The target was large ribosomal subunit protein uL24.

Target sequence: MHVKKGDKVQVITGKDKGKQGVILVAFPKENRVIVEGVNIVKKHSKPSQLNPQGGIITKEAPIHVSNVMPLDPKTGEPTRVGYKVEDGKKVRIAKKSGELLDK

Starting minibinder: QSRRERNARIKEAGYQLAERRVREVSGDEKNRSAVAALIYIIDELMESDRLPRSPEEILEKYGEQFAGGDDDDPEFRRRLAAILFEILAEMRAQ

Backbone model:
């Protein structure tokens, strides 16, 4: 995957296009992520023995990584991901600016 | 009430337990990621025919979902797995 947990991303397609958020959870084997504030489902939970107070539950459902782009740390705009070798390891960069994404 | 409605309510109660139990362990600091991971794993496991038999099995299967990006705490991961195991047991008792 070109993104990881903790990346700030923008949704580039679908119903949440234009929204920005931080990746909360990554599922690399499924190429899916949970992004804060994106793909929100609201549910009303009735009181029960397990949860006597009940209430409203809000959760973010996963989306496919093709729907997001990380933000360039220099410009703040969505960027494609490039790579370079630094200190013998491959690191992610913002493709147009060359800024490091792994910092 | 149908089995589907009962299962949905049990899952939603499990999500609320996840939020409370994570807050109890870590206070209010920076636990959005941990709660989001627990909620998703609950959803996945409740559609499965087989639940994990121990917190260690949870760590084996889902340990990466508990890890922070740059800041990883193996003790916190073990506590989250224990929390999830307890929540699943409580949900089964319903």
């Amino acid at each position: 995957m070109h993104v990881k947990k903790g990346d700030k991303v923008q949704v580039i397609t679908g119903k949440d296009k234009g929204k920005q958020g931080v990746i909360l959870v990554a599922f690399p084997k499924e190429n899916r992520v949970i992004v804060e504030g994106v793909n929100i489902v609201k549910k009303h939970s009735k009181p029960s023995q397990l949860n006597p107070q009940g209430g409203i539950i809000t959760k973010e459902a996963p989306i496919h990584v093709s729907n997001v782009m990380p933000l360039d740390p220099k410009t703040g705009e969505p960027t494609r991901v490039g790579y370079k070798v630094e200190d013998g390891k491959k690191v992610r960069i913002a493709k147009k600016s060359g800024e490091l994404l792994d910092k | 009430q149908s089995r589907r409605e009962r299962n949905a309510r049990i899952k939603e109660a499990g999500y609320q337990l996840a939020e409370r139990r994570v807050r109890e362990v870590s206070g209010d600091e920076k636990n959005r990621s941990a709660v989001a991971a627990l909620i998703y794993i609950i959803d996945e496991l409740m559609e499965s025919d087989r639940l994990p038999r121990s917190p260690e099995e949870i760590l084996e299967k889902y340990g990466e979902q508990f890890a922070g990006g740059d800041d990883d705490d193996p003790e916190f991961r073990r506590r989250l797995a224990a929390i999830l195991f307890e929540i699943l047991a409580e949900m089964r008792a319903q």

All structures and outcomes here were predicted by computation, and none was measured in an experiment.

## Step 1: D43P and Q94R

In the starting design, the first template, binder Asp43 in helix 2 formed a salt bridge with target Lys59, and the terminal Gln94 lay against target Leu50. Together, D43P and Q94R gave a large predicted loss, and both were discarded. The binder could no longer be placed reliably. Proline removes the charge and probably disturbed the helix, though neither edit was tested alone.

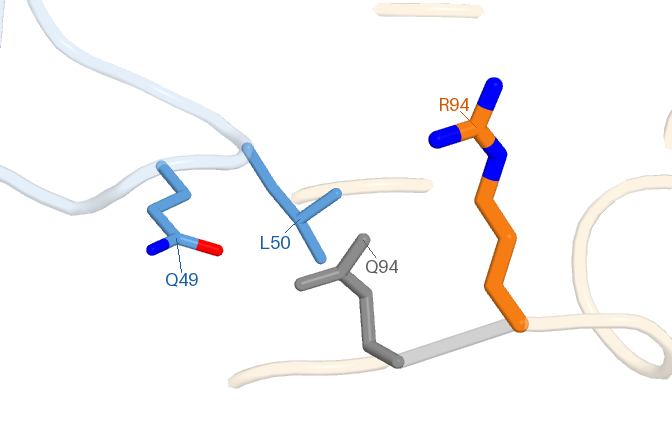
Q94R beside target Gln49 and Leu50, with the old side chain gray, the new one orange and target residues blue. Each close-up shows one of several predicted models, with close polar atoms joined by dashes; the description keeps to bonds found in a majority of the models.

## Step 2: Q16A and Q65R

Binder Gln16 in helix 1 hydrogen-bonded to target Asn51 and touched Ile57. Binder Gln65 in helix 3 rested on target Val25 and Phe27 and bonded to the Ala26 backbone. Q16A with Q65R was predicted to impair binding, so the template stood. Ala16 reached only target Asn51, and Arg65 only Phe27. A charge may have suited the nonpolar Val25 and Phe27 patch poorly.

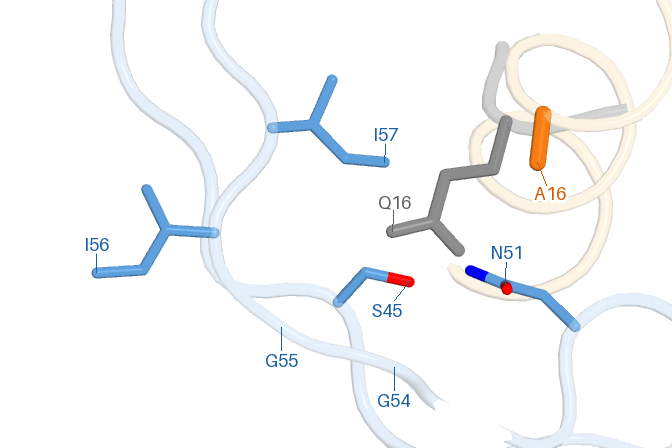
Q16A near target Ser45, Asn51 and Ile57.

## Step 3: R32P and Q65K

R32P replaced the helix 2 arginine that paired with target Glu36 and Glu60, while Q65K changed the glutamine on target Val25 and Phe27. The pair was predicted to destabilize the complex severely and was dropped. No dependable binding arrangement emerged. Lost salt bridges, a proline within a helix and a charge on a nonpolar patch could all have contributed.

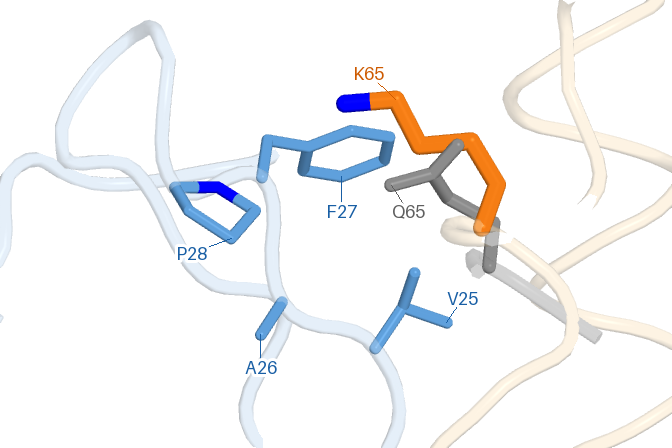
Q65K, laid onto the earlier design's pose, near target Val25 and Phe27.

## Step 4: Y40I

Binder Tyr40 in helix 2 sat against target Phe27 and Pro62. Y40I alone brought a large predicted loss and was rejected. The modelled placement became uncertain, suggesting that a shorter, branched side chain could not stand in for the aromatic ring.

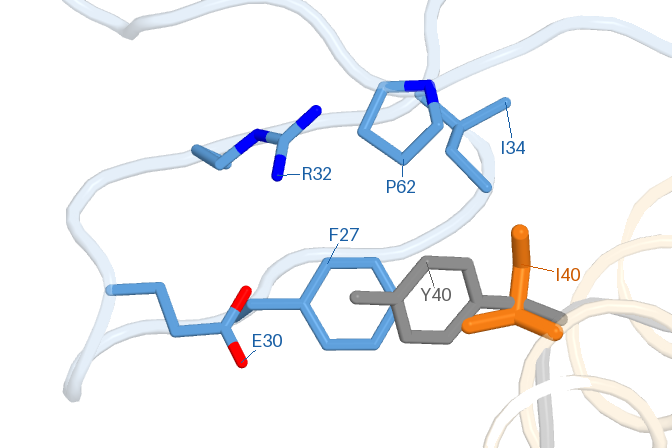
Y40I among target Phe27, Ile34 and Pro62.

## Step 5: Q65L

Q65L exchanged the glutamine that touched target Val25 and Phe27 and bonded to the Ala26 backbone. The result was a predicted gain, and this became the template. Leu65 kept the packing without the hydrogen bond, while binder Asp70 lost its salt bridge to target Lys4. Matching the patch's nonpolar character apparently outweighed those polar contacts.

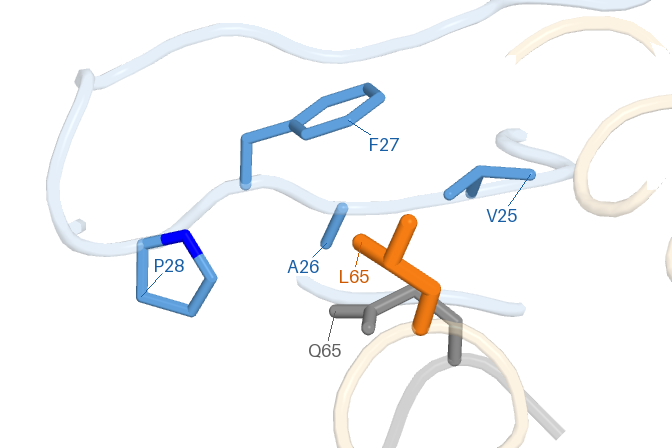
Q65L beside target Val25, Ala26 and Phe27.

## Step 6: A8E and I39F

Binder Ala8 in helix 1 had no steady partner, and Ile39 in helix 2 touched target Lys59. A8E with I39F was predicted to improve binding, and both were carried forward. Glu8 formed a salt bridge with target Lys43, and Phe39 spanned target Ile57 and Lys59. Binder Glu12 also reached Ile57, although Arg20 lost its bond to target Asn51. The charge pair, the broader ring or both may have helped.

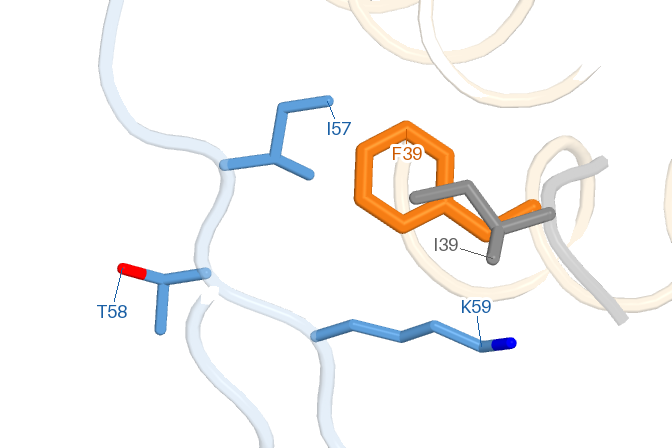
I39F next to target Ile57, Thr58 and Lys59.

## Step 7: F66D and A67Q

Binder Phe66 in helix 3 and Ala67 in the following loop both hydrogen-bonded to target Lys5 through their backbones. A large predicted loss followed F66D and A67Q, leaving the template unchanged. Asp66 made a salt bridge with Lys5, but Gln67 had no lasting contact and binder Gly68 lost its backbone bond to that lysine. The edits perhaps disturbed the local shape that presented the backbone to it.

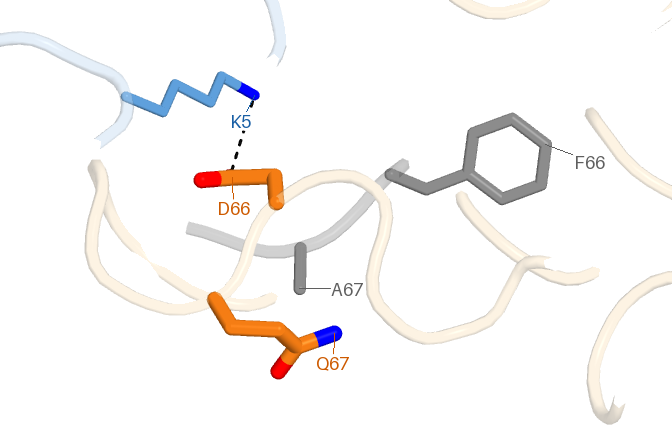
F66D and A67Q near target Lys5, with the old binder laid onto the new pose.

## Step 8: Y15M and G68D

Binder Tyr15 in helix 1 lay across target Ile57 and Lys59 and hydrogen-bonded to the latter, while the Gly68 backbone held target Lys5. Y15M with G68D was predicted to destabilize the complex and was not kept. Both new residues only grazed those partners, and binder Asp71 lost its salt bridge to Lys5. The tyrosine's ring and hydroxyl, or the glycine's flexibility, were probably missed.

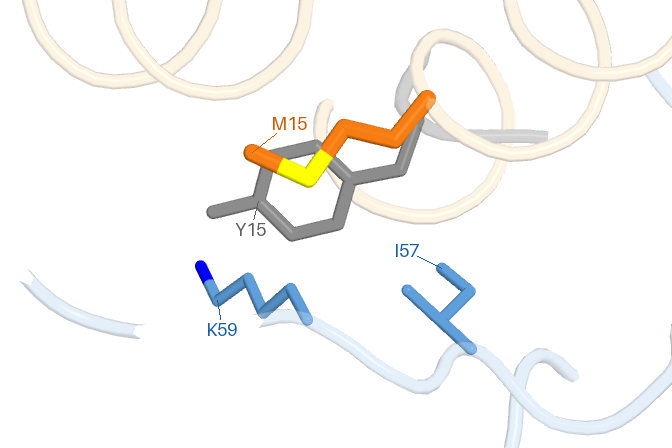
Y15M beside target Ile57 and Lys59.

## Step 9: E12V and Q16A

In helix 1, binder Glu12 touched target Ser45 and Ile57, and Gln16 bonded to target Ser45, Asn51 and the Gly54 backbone. E12V with Q16A was predicted to stabilize the complex, and both entered the template. Val12 nestled against target Lys43, Ser45 and Ile57, and Ala16 against Asn51 and Ile57. Binder Arg20 gained a bond to the target's Leu50 backbone. Compact nonpolar side chains seemed to fit here. Since Q16A also appeared in the loss at step 2, its own effect remained unresolved.

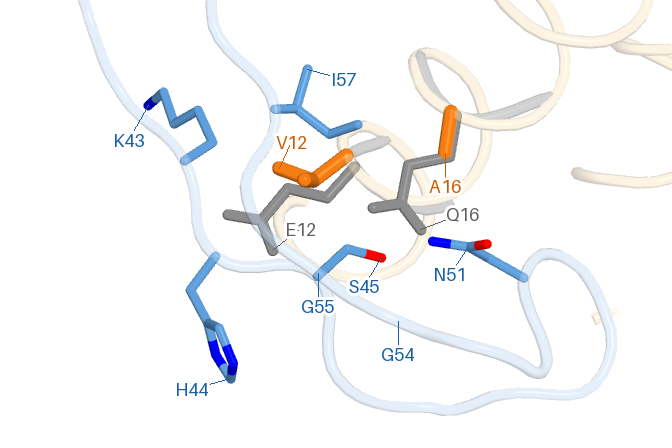
E12V and Q16A among target Lys43, Ser45, Asn51 and Ile57.

## Step 10: I10W and R20L

Also in helix 1, binder Ile10 only brushed target Leu50, whose backbone bonded to Arg20. I10W and R20L produced a predicted loss and were set aside. Neither new residue held a steady contact, and binder Ala16 parted from target Ile57. The added nonpolar surface apparently found nothing to cover.

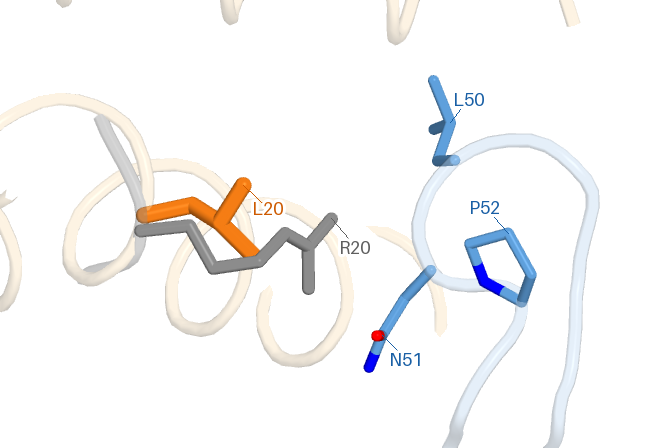
R20L near target Leu50, Asn51 and Pro52.

## Step 11: L65Q

L65Q restored the original glutamine where leucine had covered target Val25 and Phe27. The reversal was predicted to impair binding, so leucine stayed. Gln65 touched the same residues, but binder Gly68 and Asp71 lost hold of target Lys5. As in step 5, a nonpolar side chain appeared to suit this patch better.

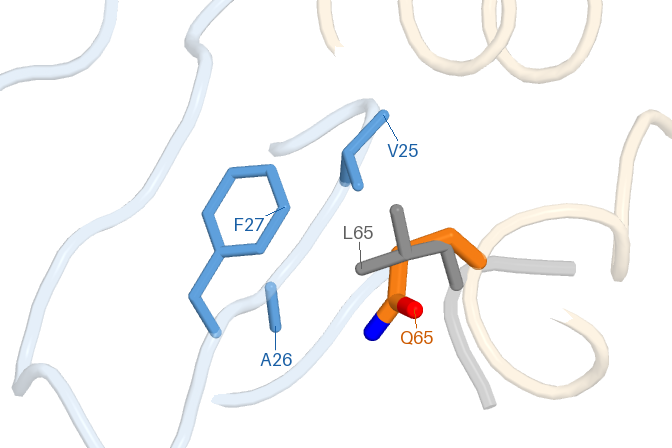
L65Q beside target Val25, Ala26 and Phe27.

## Step 12: Y15K and A16R

Binder Tyr15 rested on target Ile57 and Lys59, and Ala16 on target Asn51 and Ile57. With Y15K and A16R the predicted loss was large, and neither was retained. The binder adopted a different pose in which neither new residue had a steady partner. Long, positive side chains may have crowded this region and repelled Lys59.

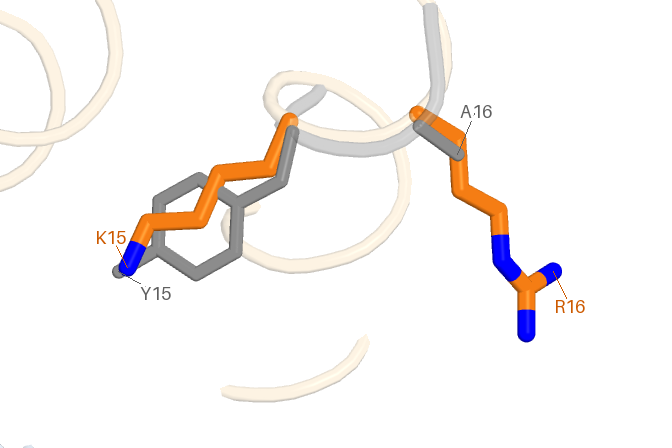
Y15K and A16R, with the old binder laid onto the new pose and no target residue close enough to draw.

## Step 13: I10E and D71E

I10E changed the residue that skimmed target Leu50, and D71E lengthened the loop aspartate paired with target Lys5. The combination was predicted to destabilize the complex and was dropped. Glu71 kept the salt bridge, and Glu10 made no steady contact. Binder Val12, Arg20 and Leu65 lost contacts with target Ile57, Leu50 and Val25, respectively, so the cost may have been indirect.

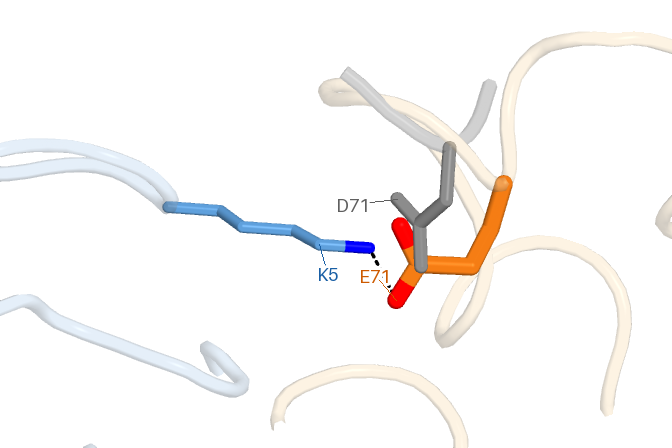
D71E beside target Lys5.

## Step 14: A37F and D71Q

Binder Ala37 in helix 2 scarcely reached target Val25, while Asp71 paired with target Lys5. A37F with D71Q gave a predicted loss, and the template remained. Phe37 now covered Val25, but binder Leu65 lost that contact. Gln71 hardly met Lys5, which also lost its bond to the binder's Phe66 backbone. Competition for Val25 or the missing charge could explain the result.

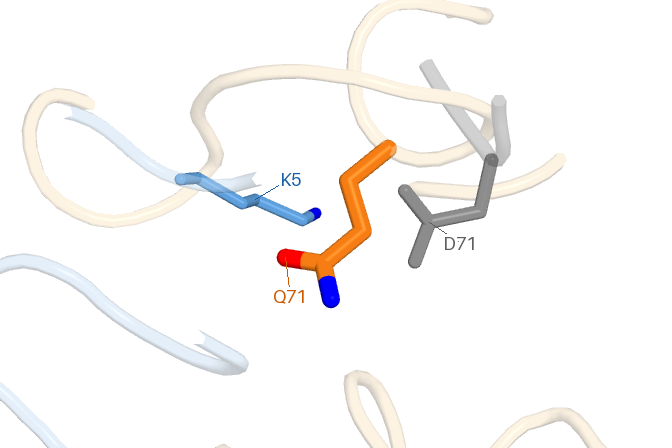
D71Q near target Lys5, with the old binder laid onto the new pose.

## Step 15: R20Q

R20Q replaced the arginine bonded to the backbone of target Leu50. Predicted binding was essentially unchanged, and the template kept arginine. Gln20 had no regular partner, while binder Leu17 settled against Leu50. The hydrogen bond therefore seemed dispensable, and its loss alone probably did not explain step 10.

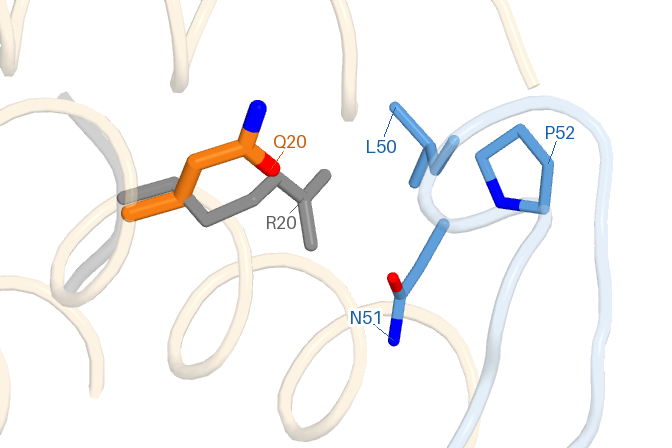
R20Q near target Leu50, Asn51 and Pro52.

## Step 16: Y40W and A67K

Binder Tyr40 lay against target Phe27, and Ala67 now made only glancing contact with target Lys5. Y40W with A67K was predicted to improve binding, and both were adopted. Trp40 still met Phe27, and Lys67 remained marginal, so the contacts did not explain the gain. A larger aromatic face is a plausible cause, but the edits were not separated.

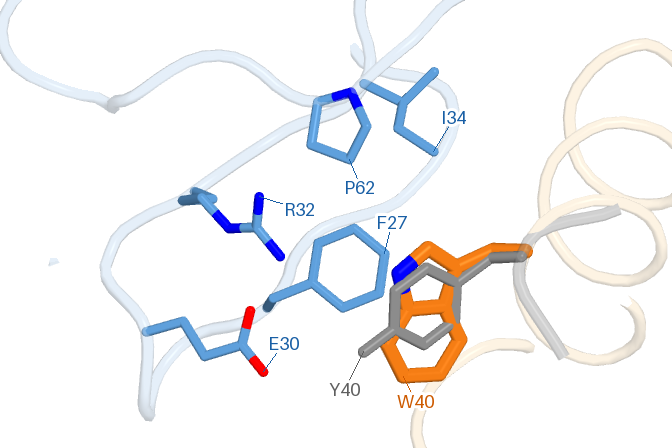
Y40W among target Phe27, Ile34 and Pro62.

## What the predictions favored

The best design combined A8E, E12V, Q16A, I39F, Y40W, Q65L and A67K, for a large predicted gain over the start.

Final sequence: QSRRERNERIKVAGYALAERRVREVSGDEKNRSAVAALFWIIDELMESDRLPRSPEEILEKYGELFKGGDDDDPEFRRRLAAILFEILAEMRAQ

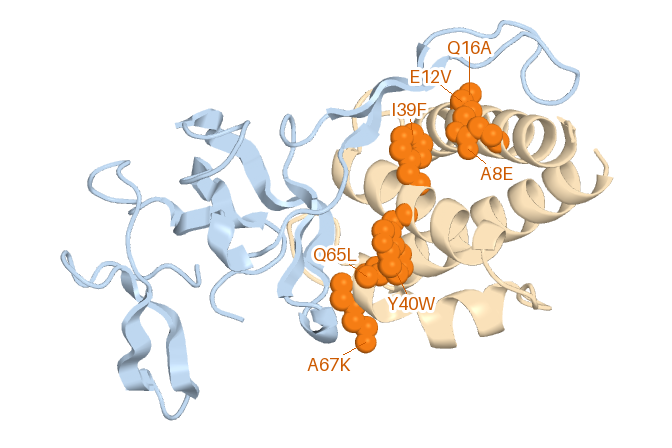
The final complex, with the target pale blue, the binder pale orange and side chains that differ from the start as orange spheres.

The predictions favored an aromatic ring at binder position 40 against target Phe27, and leucine at 65 over Val25 and Phe27, both supported by single edits. Paired edits pointed less directly to aromatics at binder positions 15 and 39 over target Ile57 and Lys59, with compact nonpolar residues nearby at 12 and 16.

Around this packing, the favored design matched charges: binder Glu8, Asp43 and Asp71 faced target Lys43, Lys59 and Lys5, and binder Arg32 faced target Glu36 and Glu60. It also kept binder Phe66 and Gly68, whose backbones held Lys5. The changes to avoid, judged from paired edits, were prolines in helix 2, positive charges at 15, 16 or 65, and acidic replacements at 66 or 68.